# Mutations in a minibinder against tropinone reductase I

The surface covered on tropinone reductase I, from Pentapetalae, consisted of a largely hydrophobic β-strand, a neighbouring helix and the loops around them. A 68-residue minibinder paired its third strand with the target strand and laid its first helix against the target helix and an N-terminal loop.

Target sequence, possibly a single domain of the protein: MAKDSTSSRGRWSLKGTTALVTGGTKGIGLAVVKELAALGATVYTCCRNQDQLNECLKEWKMKGFQVFGSVCDATSPAQREALINNVSSMFNAQLNILASSFNF

Starting binder: SILEEGRFIAPLALEVIKRLLARFPGIPFTIEAREVEIGGRIYQRFVVRSEGRIVLEAVVFLMDAPKQ

Predicted starting complex, target first:
Amino acid sequence: MAKDSTSSRGRWSLKGTTALVTGGTKGIGLAVVKELAALGATVYTCCRNQDQLNECLKEWKMKGFQVFGSVCDATSPAQREALINNVSSMFNAQLNILASSFNF
Amino acid sequence: SILEEGRFIAPLALEVIKRLLARFPGIPFTIEAREVEIGGRIYQRFVVRSEGRIVLEAVVFLMDAPKQ
């Protein structure tokens, strides 16, 4: 009798799910990162400010969230390419969710 | 090998969207959901708008497209 792997977070789990959330250190993007990570997803995020990113990553690590990130100016083609390479490398080219947030 | 595919992820993604929008109760949001095919793969695309402007777009992988 083998036990099924059951999420430790109860009824809803995104364990094993990979996500890229752009602009994840403030606003709606921040909320998306926190909700996905709280459900067990592995999340990669970015923003333009290194200090802001470092502060968020520190807080998420203390909460036990699996969140990674890098600085990226999404208006720069070269920086977008670097972001995609980092995400592809980390997730073995498996990306389940891509979320882009915009000002409102 | 099986089926932890997007059919479990997409409903959860929608629930996440609803929960985060509830944190902004004075702002009018609409959520649109549509399947799209990109490169032989089918995704669920969610678009959240407020006053005609897109504020969030999420694309969730569902499955490989049927051959044809």
């Amino acid at each position: 009798m083998a036990k099924d792997s059951t999420s430790s977070r109860g009824r809803w789990s995104l364990k094993g799910t990979t996500a890229l959330v752009t602009g994840g250190t403030k606003g709606i993007g921040l909320a998306v990162v926190k909700e996905l990570a709280a459900l067990g997803a592995t999340v990669y995020t970015c923003c333009r400010n290194q200090d802001q990113l470092n502060e968020c990553l520190k807080e998420w690590k203390m909460k036990g969230f699996q969140v990674f990130g890098s600085v990226c100016d999404a208006t720069s083609p070269a920086q977008r390419e670097a972001l995609i390479n980092n995400v592809s490398s980390m997730f073995n080219a498996q990306l389940n969710i891509l979320a882009s947030s915009f000002n409102f | 090998s099986i089926l932890e595919e997007g059919r479990f992820i997409a409903p959860l993604a929608l629930e996440v969207i609803k929960r985060l929008l509830a944190r902004f109760p004075g702002i009018p949001f609409t959520i649109e959901a549509r399947e799209v095919e990109i490169g032989g793969r089918i995704y669920q695309r969610f678009v959240v708008r407020s006053e005609g402007r897109i504020v969030l777009e999420a694309v969730v992988f569902l499955m490989d497209a049927p051959k044809q």

All structures and effects on binding described here were computed rather than measured, and may be mistaken. Each step mutated the incumbent, the best design up to that point, and was judged against it.

## Step 1: I54F+V60S

On the binder's third strand, I54 rested against target F102 and V60 against target I97. Together, the mutations were predicted to be deleterious and were dropped. No reliable bound structure emerged. Serine may have removed useful hydrophobic contact, or phenylalanine may have been too bulky, but the effects were not separated.

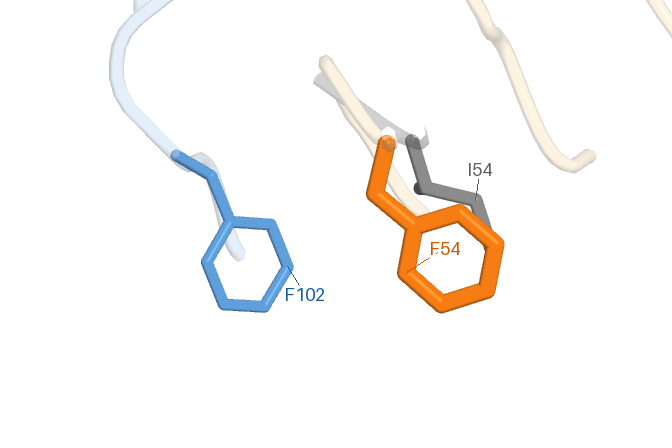
I54F beside target F102, with the old side chain in gray, the new one in orange and the target in blue. The close-ups each come from a single predicted structure, whose polar contacts are dashed; the discussion ignores those that don't recur across predictions.

## Step 2: L20W+A58W

Binder L20, in the first helix, contacted target A31 and V32, while strand residue A58 only grazed target L98 and A99. The variant scored below the incumbent and could not be placed with confidence. Two tryptophans were probably more than this space could hold, although either alone might have been responsible.

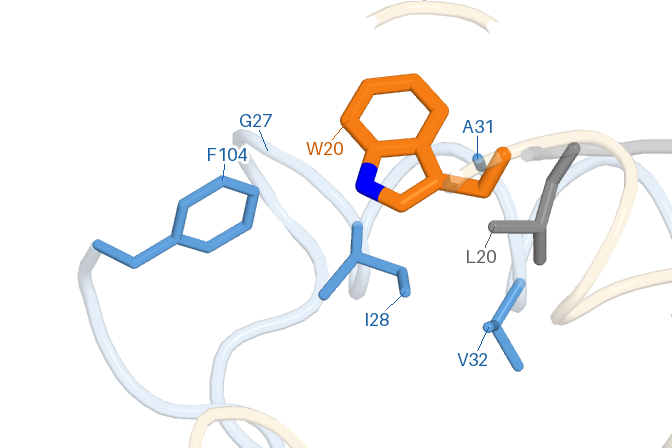
L20W with target G27, I28, A31, V32 and F104.

## Step 3: V59I

Binder V59 formed a backbone hydrogen bond with target L98. Isoleucine was predicted to be neutral, so valine stayed. The bond persisted, but the added methyl group found no packing partner. New contacts elsewhere, from binder F24 to target I28 and binder F61 to target N96, brought no evident advantage.

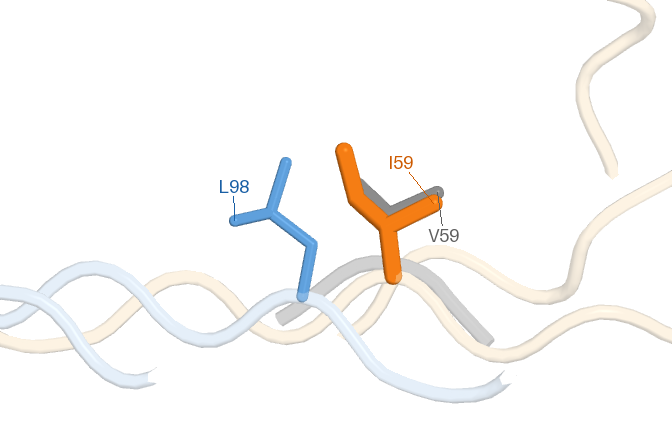
V59I beside target L98.

## Step 4: V55I

Strand residue V55 of the binder touched target I28 and F104, and its backbone bonded to that of target F102. The variant scored level with the incumbent and was set aside. Isoleucine kept the bond and the F104 contact but lost I28, while binder I9 lost target L14. Both losses appeared tolerable.

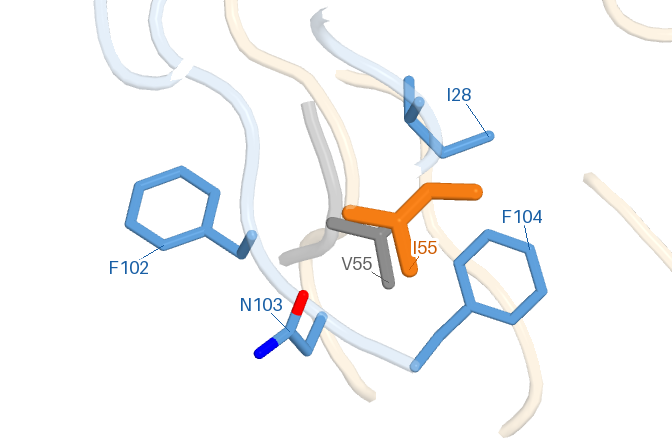
V55I among target I28, F102, N103 and F104.

## Step 5: R19S+L56W

Binder R19 only brushed target E35 from the helix, whereas L56 reached from the strand to target I28, V32 and S101. This pair was expected to reduce affinity and was discarded. The model gave no dependable binding arrangement. Crowding by tryptophan between the target's helix and strand seemed plausible, but a cost from R19S could not be excluded.

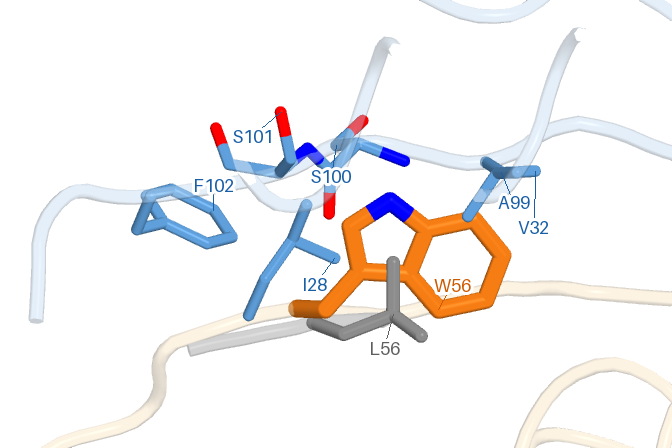
L56W, overlaid on the earlier design's pose, with target I28, V32 and A99 to F102.

## Step 6: V55K

Lysine replaced the binder valine that lay against target I28 and F104. Predicted affinity was essentially unchanged, and the incumbent stood. Both side-chain contacts disappeared while the backbone bond to target F102 survived. Together with V55I, this suggested that strand pairing mattered more here than the side chain.

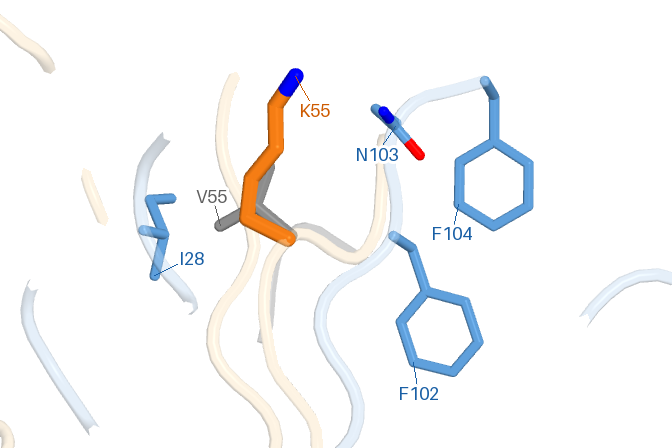
V55K with target I28, F102, N103 and F104.

## Step 7: V16L

In the binder helix, V16 leaned on target E35. Leucine scored about the same and was not adopted. It reached target L39 instead, and binder F61 gained contact with target N96, but binder I9 lost target L14, T17 and N96. The longer side chain apparently redistributed packing without improving it.

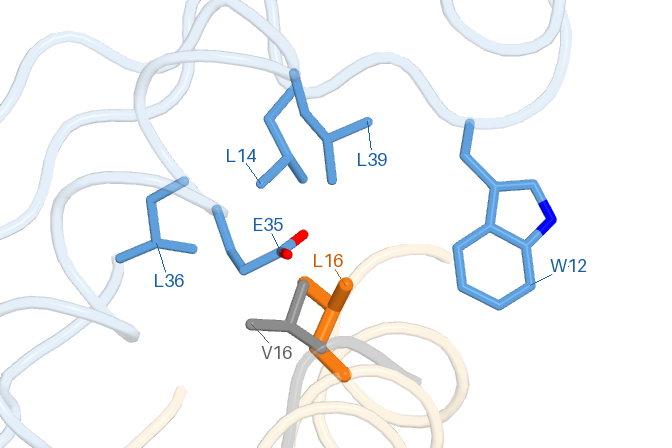
V16L near target W12, L14, E35, L36 and L39.

## Step 8: I54V

Binder I54, which lay against target F102, was shortened by one carbon. The change was predicted to be neutral and was left behind. Valine still met the aromatic residue, so the extra carbon seemed dispensable.

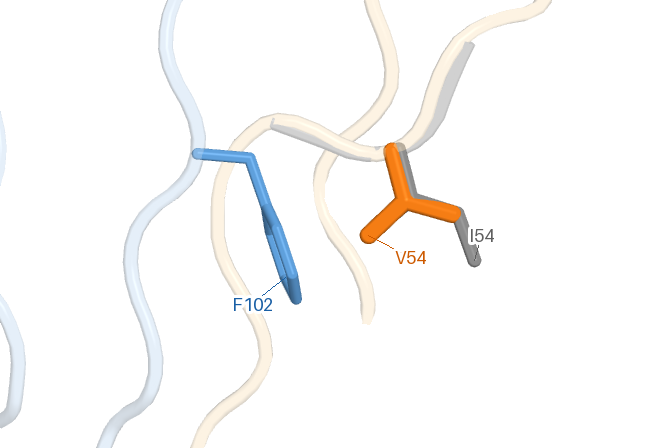
I54V beside target F102.

## Step 9: E57N

Binder E57 paired with target S100 through a backbone hydrogen bond. Asparagine was expected to leave affinity unchanged, and glutamate was retained. The bond remained, and binder F24 picked up target I28. Because the pairing used main-chain atoms, the negative charge probably contributed little.

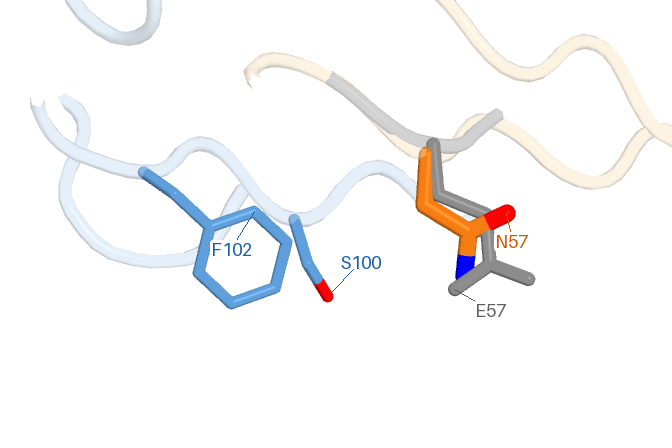
E57N with target S100 and F102.

## Step 10: A58M

The methyl group of binder A58, in the paired strand, offered little reach, and the residue made only glancing contact with target L98 and A99. Methionine scored far above the incumbent and was carried forward. It settled against target V32, I97 and A99, while binder I2 gained target Q94 and binder F24 gained target I28.

The flexible, unbranched side chain likely filled a hydrophobic gap between the target's helix and strand. Rigid tryptophan may not have fitted the same gap, though it had been tried only alongside L20W.

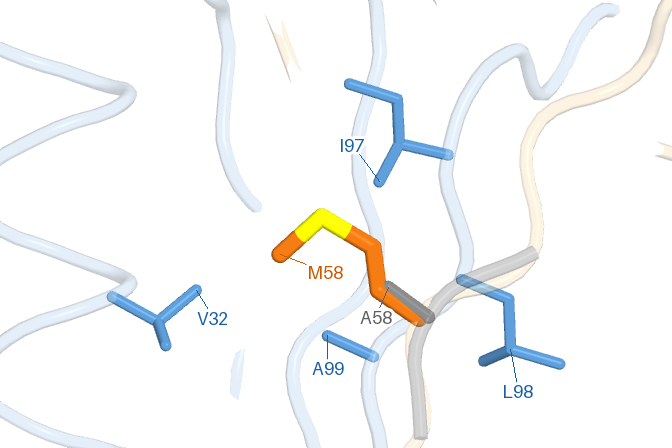
A58M with target V32, I97, L98 and A99.

## Step 11: I9Q

From the binder helix, I9 contacted target L14, T17, N96 and I97. Glutamine was predicted to be neutral relative to the A58M incumbent and was not kept. It made no persistent target contact, and binder I2 lost target Q94. The contacts did not explain why these losses cost so little.

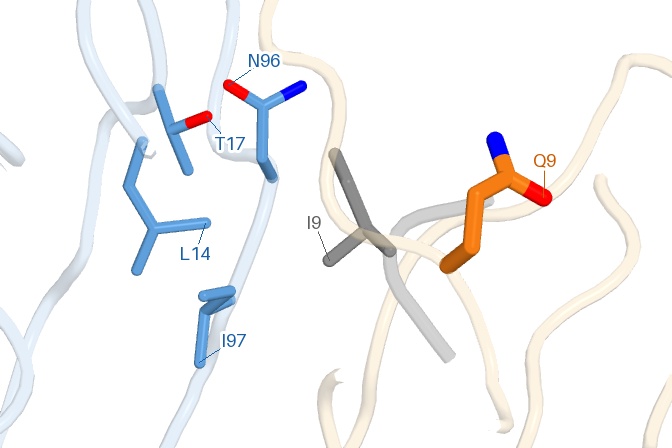
I9Q among target L14, T17, N96 and I97.

## Step 12: V59L

Binder V59 was again the site, with its backbone bond to target L98. Leucine was expected to enhance affinity and joined A58M in the incumbent. It preserved the bond and added side-chain packing against L98. Leucine branches farther from the backbone than valine or isoleucine, which may have supplied the necessary reach, although isoleucine had been tested before M58 was present.

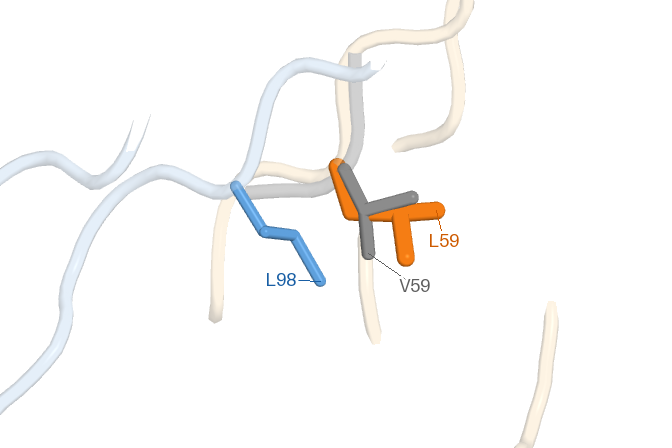
V59L beside target L98.

## Step 13: L12K

Helix residue L12 of the binder lay against W12 and L14 in the target's N-terminal loop. Lysine scored on a par with the A58M+V59L incumbent, which remained in place. It kept L14, lost W12 and formed a hydrogen bond to the backbone of target S13. The polar bond may have offset the lost packing.

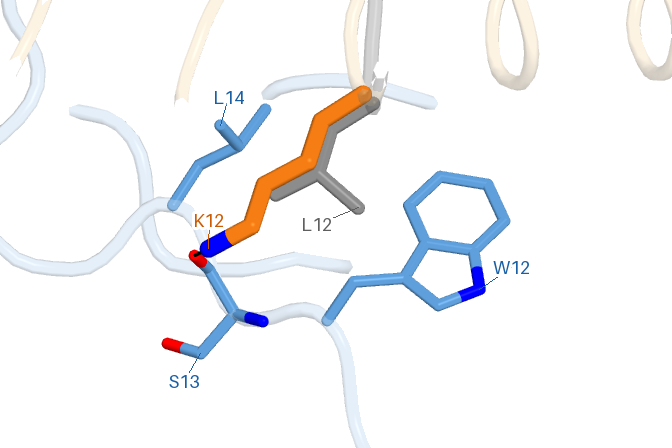
L12K with target W12, S13 and L14.

## Step 14: E15D

Binder E15, one helical turn along, touched target W12. No change in affinity was predicted for aspartate, and it was not taken up. The shorter side chain held no lasting contact with the target, suggesting that this touch on W12 was worth little.

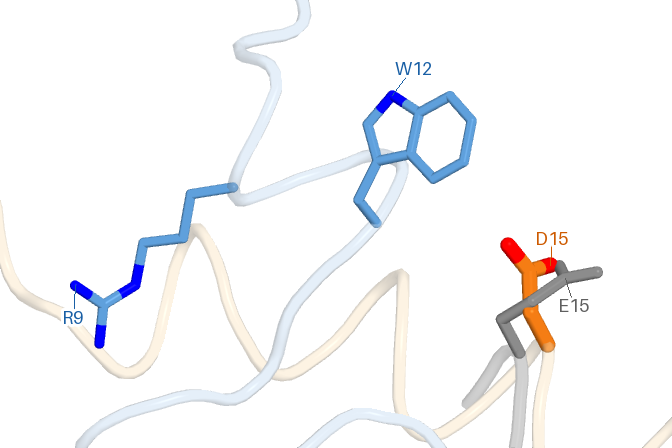
E15D near target R9 and W12.

## Step 15: F24A

In a binder loop, F24 covered target G27, I28 and F104. Removing its ring was predicted to be neutral, and phenylalanine stayed. Alanine no longer engaged the target consistently, while binder L20 gained contact with target E35. That gain might have compensated, but the contacts offered no clear explanation.

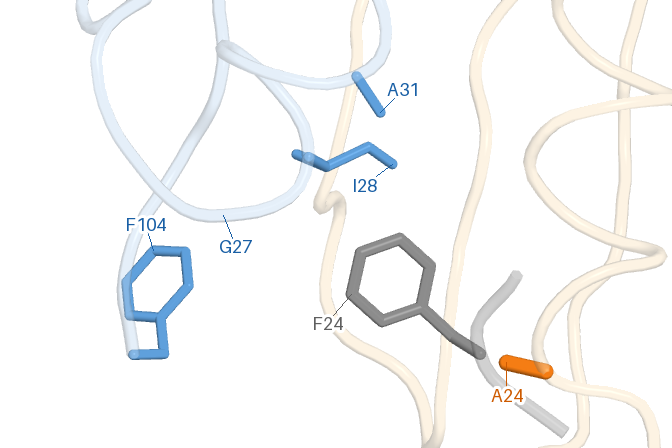
F24A with target G27, I28, A31 and F104.

## Step 16: L12I+L20A

Both sites lay in the binder helix, where L12 contacted target W12 and L14, and L20 at this stage contacted target V32. The combination was predicted to be beneficial and became the incumbent. I12 kept the same partners, and A20 met target A31 and V32. Binder L21 gained target I28 and binder R23 gained target A31, while binder R19 exchanged its salt bridge with target E35 for packing against that residue.

A smaller residue at position 20 may have let the helices sit closer, consistent with the poorer result for the pair containing L20W. Neither mutation was tested alone, so the gain belonged to the pair.

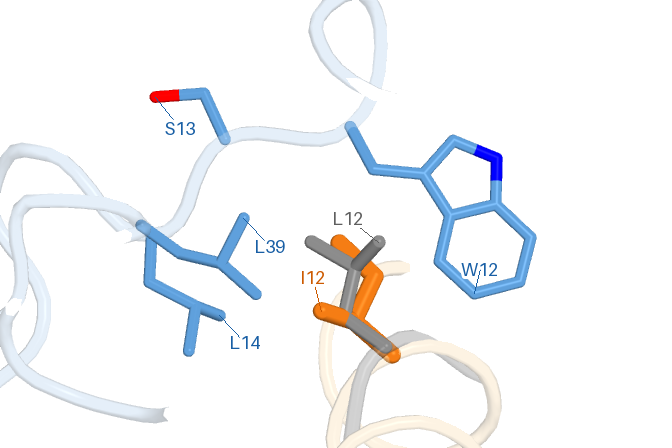
L12I with target W12, S13, L14 and L39.

## Step 17: P11K

Binder P11, in the first helix, made only marginal contact with target W12. The lysine variant scored alongside the incumbent and did not replace it. Both K11 and binder F8 came to rest against W12. As with E15D, altered contact with this tryptophan seemed to matter little.

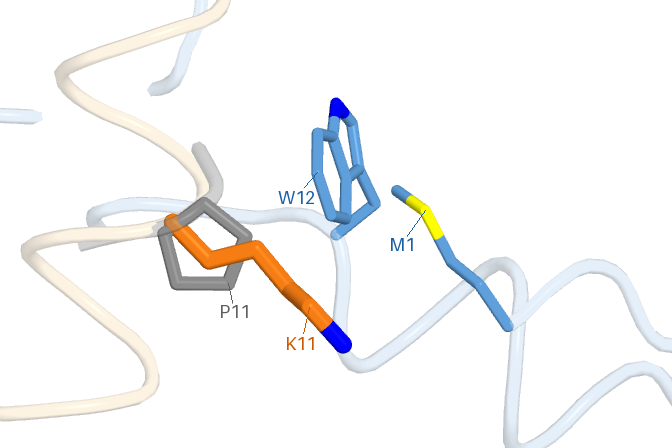
P11K near target M1 and W12.

## The design carrying L12I+L20A+A58M+V59L

The best design of the series scored far above the start and had a confidently predicted interface.

Its sequence: SILEEGRFIAPIALEVIKRALARFPGIPFTIEAREVEIGGRIYQRFVVRSEGRIVLEMLVFLMDAPKQ

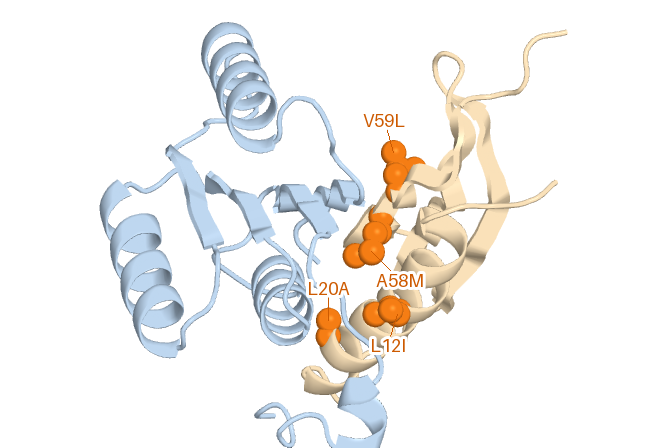
The whole final complex, with the target in pale blue, the binder in pale orange and side chains that differ from the start as orange spheres.

## What the predictions favored

The modelled interface rested on strand pairing, with the backbones of binder positions 55, 57, 59 and 61 bonded to target F102, S100, L98 and N96, respectively. Positions 55 and 57 accepted polar substitutions. The clearest preferences were for a long, flexible hydrophobic residue at 58, where methionine met target I97 and A99 in the final model, and for leucine at 59, against target L98. Binder L56 spanned the target's helix and strand, and either isoleucine or valine served at 54.

On the binder helix, the predictions favored a small alanine at 20, facing target A31 and V32, in combination with isoleucine at 12. Single changes at binder positions 9, 11, 15, 16 and 24 made little difference, even when contacts were gained or lost. The combinations to avoid were I54F+V60S, L20W+A58W and R19S+L56W, each of which put a large aromatic residue on the paired strand alongside another change. Overall, the predictions favored intact backbone pairing supported by medium-sized, nonaromatic hydrophobic side chains.